The target is a DUF2059 domain-containing protein from Prevotella.

Target sequence: MRYFFAPLLFCLLLIPTYSSAQNNDSLTISDKEYRAAVERLVMVSGGRKALETSYPLLMESLKKMCYYVPDEIMKQIEEKFRTVFFDNINELYVPVYKKYYTLEELKACADFYETPLGKKVAATTPLLTKDLFEASQEASKNIIKEVLKDLNLDEKESSEK

Starting binder sequence: MEELLELVEELIKSDKYSRDEKRTIVAMAIFIVQLANVIAGGNSLEAAKAKETLEKLMEEVDN

Co-folded model of the target and the binder:
Amino acid sequence: MRYFFAPLLFCLLLIPTYSSAQNNDSLTISDKEYRAAVERLVMVSGGRKALETSYPLLMESLKKMCYYVPDEIMKQIEEKFRTVFFDNINELYVPVYKKYYTLEELKACADFYETPLGKKVAATTPLLTKDLFEASQEASKNIIKEVLKDLNLDEKESSEK
Amino acid sequence: MEELLELVEELIKSDKYSRDEKRTIVAMAIFIVQLANVIAGGNSLEAAKAKETLEKLMEEVDN
């Protein structure tokens, strides 16, 4: 069954190619500096570590969902994703960062993350975000309870009416 | 994210693919959304909504 996922392999080839390979031989010194600044910023902000931690777990989840896929095809799928999201990830980062940040701003941001406060921010932002999300959900549950109480929609008051 | 969801919906509605192929397409889309969320710093509402849509599509494919 060599062609079990032939149409699917065709789609996989298209997904990586949407990111267009750049001609690295034509990069200017300014372009090389920008790419290095992006790479540094992603490293010191914890973005690279988050990717390194999450990718194997997400790939294992994908493999479990796709237990019926032949090993040869699954290996090709994994290689395509690794190429785009690990080996060549700067091809994704650089065009996006260029929309919003100058080279000097990237350097300043990376310098901040190397300070003691910046390191703390990088380490705590995911924890803070998670805890704030949970606190917001608790507050929302309390609002819902108060609304239902005021409208007599709780189970006890509804049954009395 | 909208472009990915539209592509997935088009592919799973096609008669060209088996149930297992459609399931694999949706599974890869879920992986893409989750990984993009990590790259973007996490906690994307857009990524969470996209994942919910893809999980519903997976249920349709499994049925």

Every complex here was modeled, and every binding outcome is a prediction from those models, not a measurement.

We began with D20N+M28H+I39L+N43F, which was predicted to be highly unfavorable for binding. No reliable pose emerged. In the starting binder, M28 had rested against target L8, I77 and F81, and I39 against F85, I89 and Y93. A polar histidine may have been unwelcome in such greasy surroundings, but with four mutations at once, we couldn't single it out. The starting binder remained the baseline.

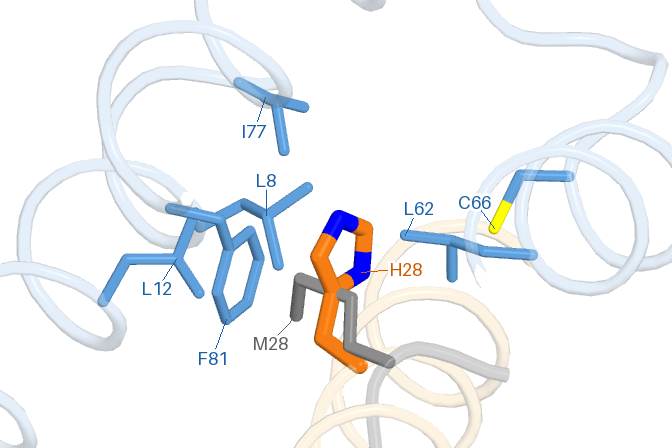
M28H near target L8, I77 and F81, with the old side chain in gray, the new one in orange and target residues in blue. Here and below, any dashes link polar atoms that lie close in one sampled model; a bond that most other predictions lack is treated as absent in the text.

Next came D20L, and our model suggested that it enhanced recognition of the target. Like the aspartate, this leucine on the binder's second helix lay against target Y68 and hydrogen-bonded to it through the backbone. A hydrocarbon side chain plausibly suited the aromatic ring better than a charged one. The binder also shifted, giving up contacts with target P7, L8 and Y93. This design became the baseline.

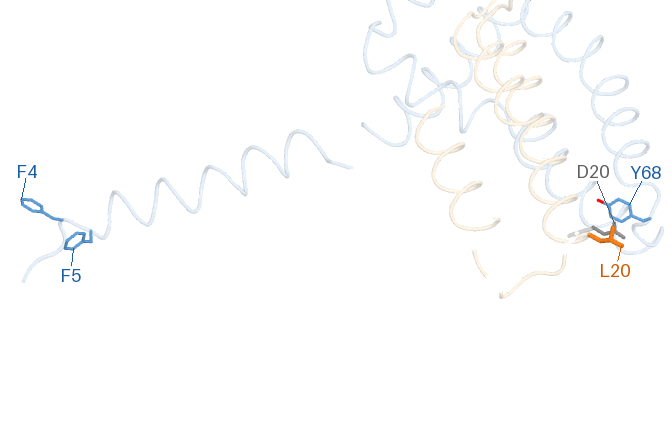
D20L with target F4, F5 and Y68.

We then tried L7E+M28L+K51L+E52Q, and the modeled binder bound the target more readily. Binder positions 7, 51 and 52, on the first and third helices, made no lasting contact before or after. At position 28, methionine had touched target F81, while leucine reached L62 as well. That fuller hydrophobic fit was a plausible explanation, though it wasn't isolated, and binder I39 lost touch with target I89. All four mutations joined the baseline.

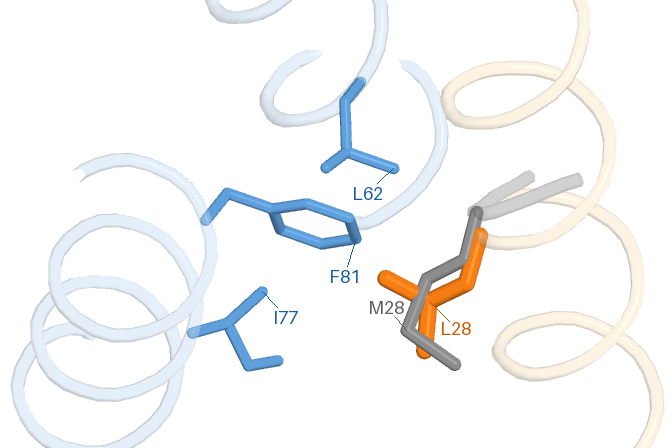
M28L with target L62, I77 and F81.

Following F31Y+L35P, predicted binding was sharply reduced, and the model couldn't place the binder with confidence. Binder F31 had nestled among target Y55, L58, M59, L62 and F81, with L35 one turn along, against Y55, L58 and F85. Proline could have disrupted the helix carrying both, and tyrosine brought a hydroxyl to a nonpolar patch. We kept neither.

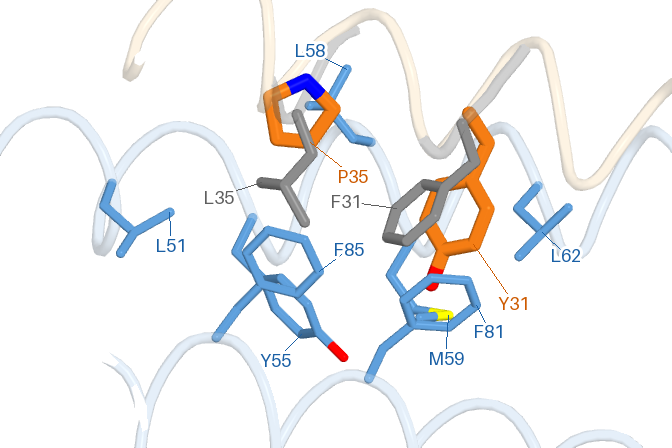
F31Y+L35P overlaid on the earlier pose, with target Y55, L58, F81 and F85.

The short version for I30R+F31M+Q34V+L35F: likely much worse binding. The binder still docked, in a shifted pose. Its R30 leaned on target M65, V34 stayed on L58, and F35 added M59 and F81 to the leucine's old partners, while M31 lost Y55. Perhaps the bulkier F35 displaced the helix, but the contacts didn't explain so large a drop. The baseline stood.

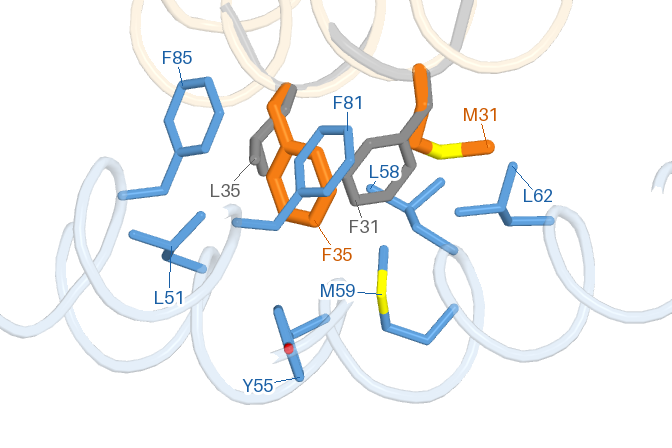
L35F and F31M near target Y55, L58, M59, F81 and F85, with the old binder overlaid on the new pose.

Incorporating Q34R+K49E was predicted to boost affinity. Binder Q34 had lain against target L58. In an adjusted pose, arginine kept that contact and added a hydrogen bond to target S61, as a long side chain with a polar tip can. Position 49, on the binder's third helix, had no stable contact either way. The pair alone couldn't tell us which mutation mattered, and both entered the baseline.

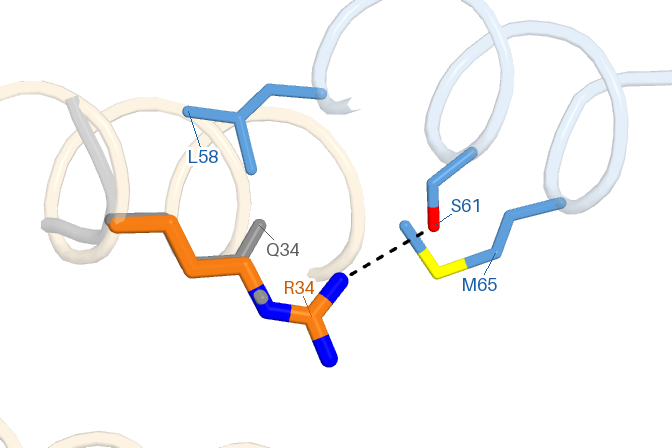
Q34R with target L58, S61 and M65.

R23L+A27Y+F31L+R34V came out as strongly unfavorable for predicted binding, with no trustworthy pose. This design removed the side chains that hydrogen-bonded to the target: R23 to the backbone of M65, and R34 to S61. It also shrank binder F31 and put a large ring where little A27 had fitted against target M65. Lost bonds or crowding could have been responsible, and the set was dropped.

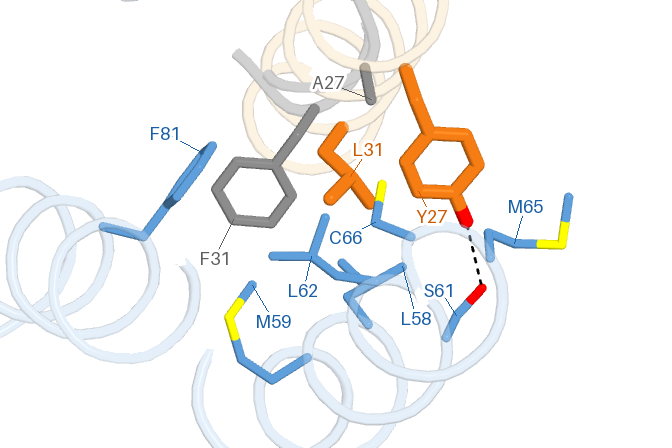
F31L and A27Y with target L58, L62, M65 and F81.

For L20A+I30F, our model suggested hindered recognition of the target. The binder moved, and although its A20 still touched target Y68, the backbone hydrogen bond was gone. Binder F30 met target M65, as isoleucine had. Alanine may have been too small to hold that end of the helix in place, though the new phenylalanine could have contributed. The baseline was unchanged.

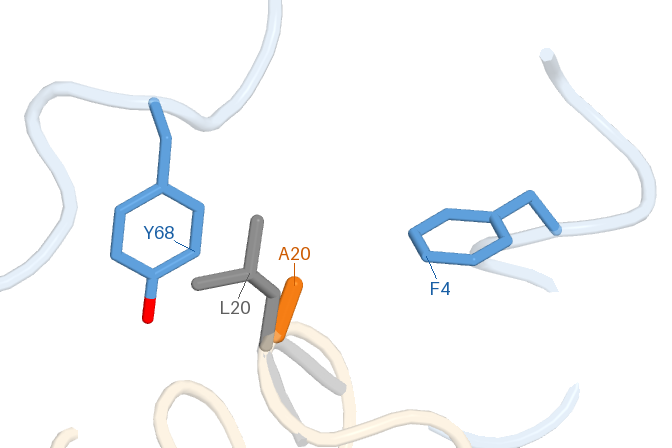
L20A with target F4 and Y68, the old binder overlaid on the new pose.

With L28Q+I39V, the binder was expected to bind far less readily, and its placement became uncertain. Binder L28 had sat against target L62 and F81, and I39 against target L51, F85 and L92. One hydrophobic contact point thus turned polar while another got shorter. Either could have loosened the fit, and we retained neither.

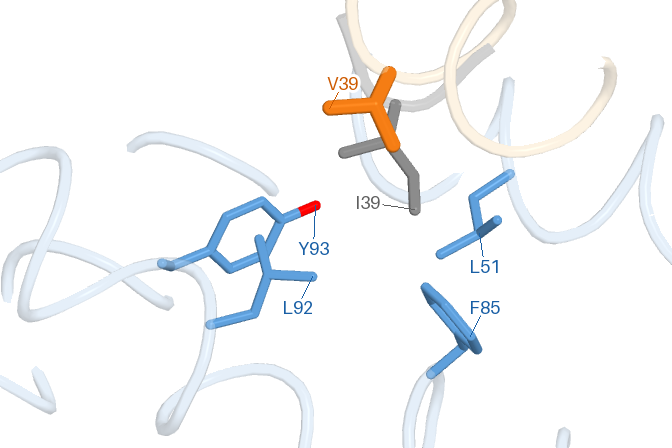
I39V overlaid on the earlier pose, with target L51, F85, L92 and Y93.

Following F31L on its own, predicted binding was essentially unaltered. Leucine lost target Y55 but held on to L58, M59, L62 and F81. As the pose shifted, binder L35 picked up target F81 and binder V38 picked up target L51, which may have compensated. So an aromatic ring wasn't essential here, and this mutation alone didn't explain the large drop in the earlier design containing it. The baseline kept F31.

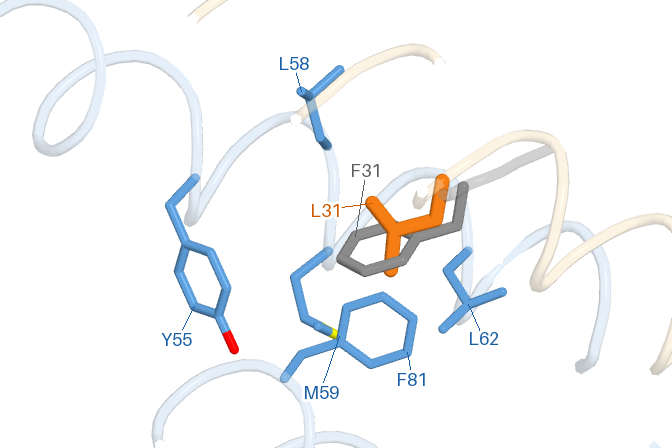
F31L among target Y55, L58, M59, L62 and F81.

The short version for L28D: likely far worse binding. The model found no convincing arrangement for the complex. This single mutation put a short, charged side chain where leucine had covered target L62 and F81. Burying a carboxylate there would mean stripping away its water with little in return, which probably explained the result. Leucine stayed.

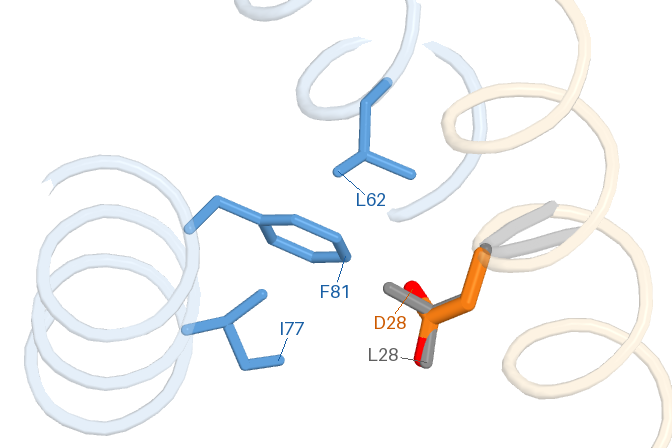
L28D overlaid on the earlier pose, with target L62, I77 and F81.

Incorporating F31Y alone was predicted to reduce affinity. Tyrosine kept target L58, M59, L62 and F81 but lost Y55. Leucine had lost that same contact without a net penalty, so the likelier problem was fitting a hydroxyl into this nonpolar site. The drop was milder than with F31Y+L35P, which pointed toward extra harm from the proline, although the baseline had changed in between. We stayed with phenylalanine.

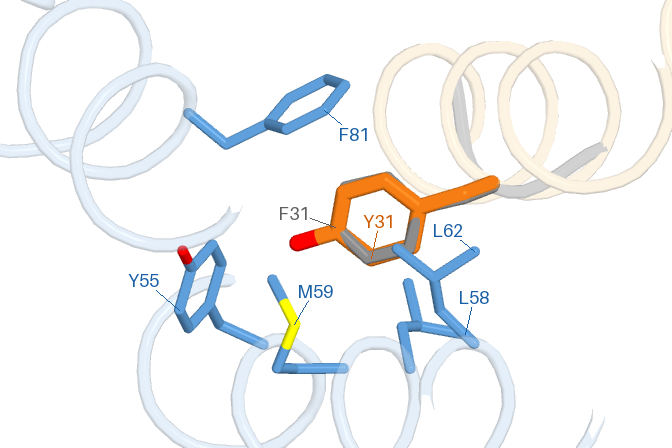
F31Y among target Y55, L58, M59, L62 and F81, with the old binder overlaid on the new pose.

F31M+M58I was unfavorable for binding in the model. Binder position 58, on the third helix, only grazed target M65 with either side chain. Binder M31 lost target Y55 and M59, and the shifted pose brought the same extra contacts from binder L35 and V38 as F31L had. Flexible methionine may have filled the site less well than leucine or phenylalanine, though M58I could have played a part. Neither was adopted.

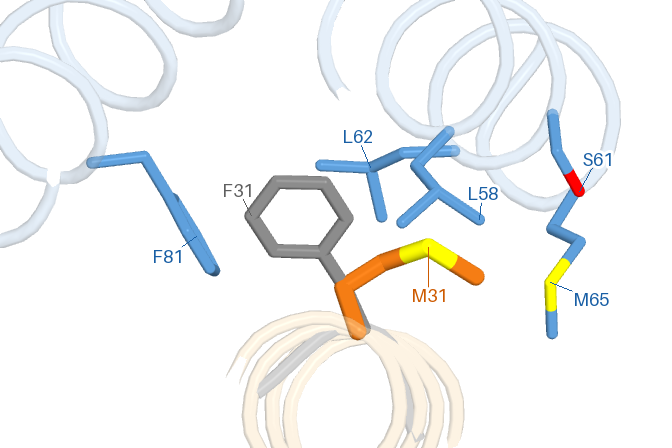
F31M with target L58, L62 and F81, the old binder overlaid on the new pose.

Our model suggested that L20I+L28E severely hindered recognition, leaving no dependable pose. Isoleucine was a conservative replacement beside target Y68, whereas glutamate again brought a charge toward target L62 and F81. Given the L28D result, position 28 was the stronger suspect. The baseline kept both leucines.

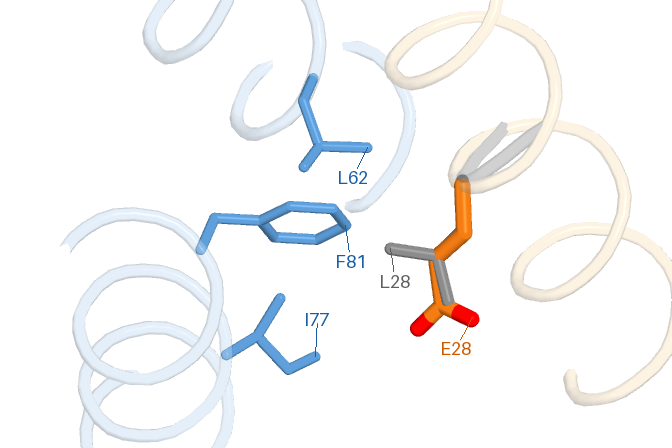
L28E overlaid on the earlier pose, with target L62, I77 and F81.

With the reversion R34Q, the binder was predicted to bind about as before. Glutamine stayed against target L58 but made no hydrogen bond to S61, so that bond apparently counted for little. The earlier gain from Q34R+K49E therefore couldn't simply be credited to arginine. K49E may have helped, in a way the contacts didn't reveal. The baseline retained R34.

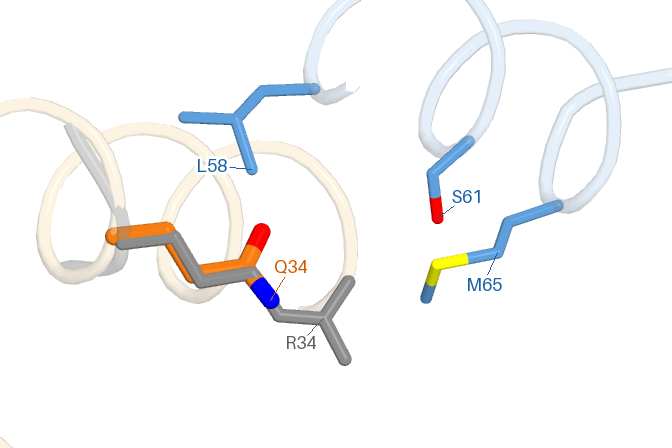
R34Q with target L58, S61 and M65.

Following R23Y+F31H+I32D+R34K, predicted binding was greatly reduced, and no credible pose remained. Binder F31 and I32 had both touched target F81, so histidine and aspartate brought polarity and charge to the heart of the hydrophobic surface. The design also replaced R23, which had bonded to the target's M65 backbone and lain against Y68. We couldn't divide the blame, and the baseline held.

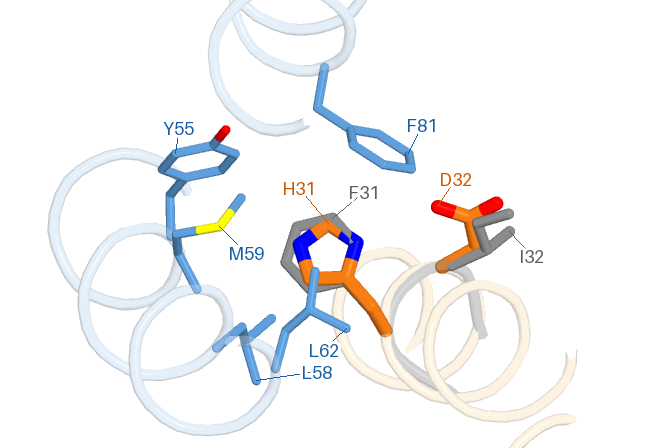
F31H and I32D overlaid on the earlier pose, with target Y55, L58, M59, L62 and F81.

The best design overall was the one reached with Q34R+K49E, carrying L7E+D20L+M28L+Q34R+K49E+K51L+E52Q. It was predicted to bind far better than the starting binder, with a confidently modeled interface.

Final binder sequence: MEELLEEVEELIKSDKYSRLEKRTIVALAIFIVRLANVIAGGNSLEAAEALQTLEKLMEEVDN

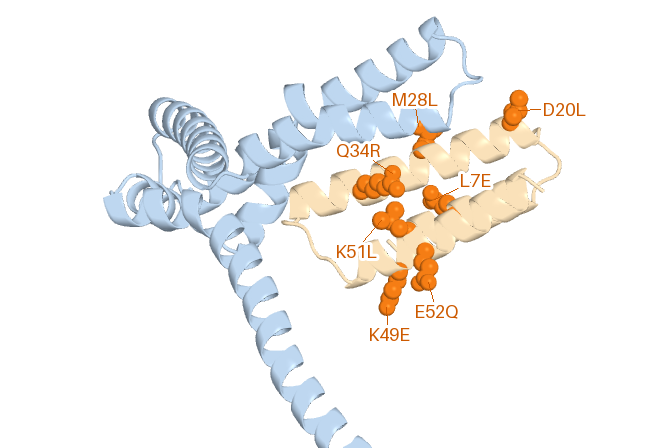
The whole final complex, with the target in pale blue, the binder in pale orange and side chains that differ from the start as orange spheres.

So what did this target want? The predictions favored an unbroken second helix laying a nonpolar face across the target's hydrophobic helices. At its center, they favored leucine at binder position 28, against target L62 and F81, and phenylalanine or leucine at 31, among target L58, M59, L62 and F81. Binder I32, L35, V38 and I39 continued that face toward target F85 and L92, though none was tested alone.

Near the target's Y68 loop, the models preferred leucine to aspartate at binder position 20. The best design also kept the hydrogen bonds from binder R23 and T24, with small A27 and nonpolar I30 against target M65. Position 34 accepted arginine or glutamine, both able to lie along target L58.

Above all, the predictions argued against negative charge at binder position 28, and more moderately against tyrosine at 31. With less certainty, because the mutations came in groups, they also discouraged other polar residues at 28, 31 and 32, methionine at 31, bulk at 27, and proline at 35.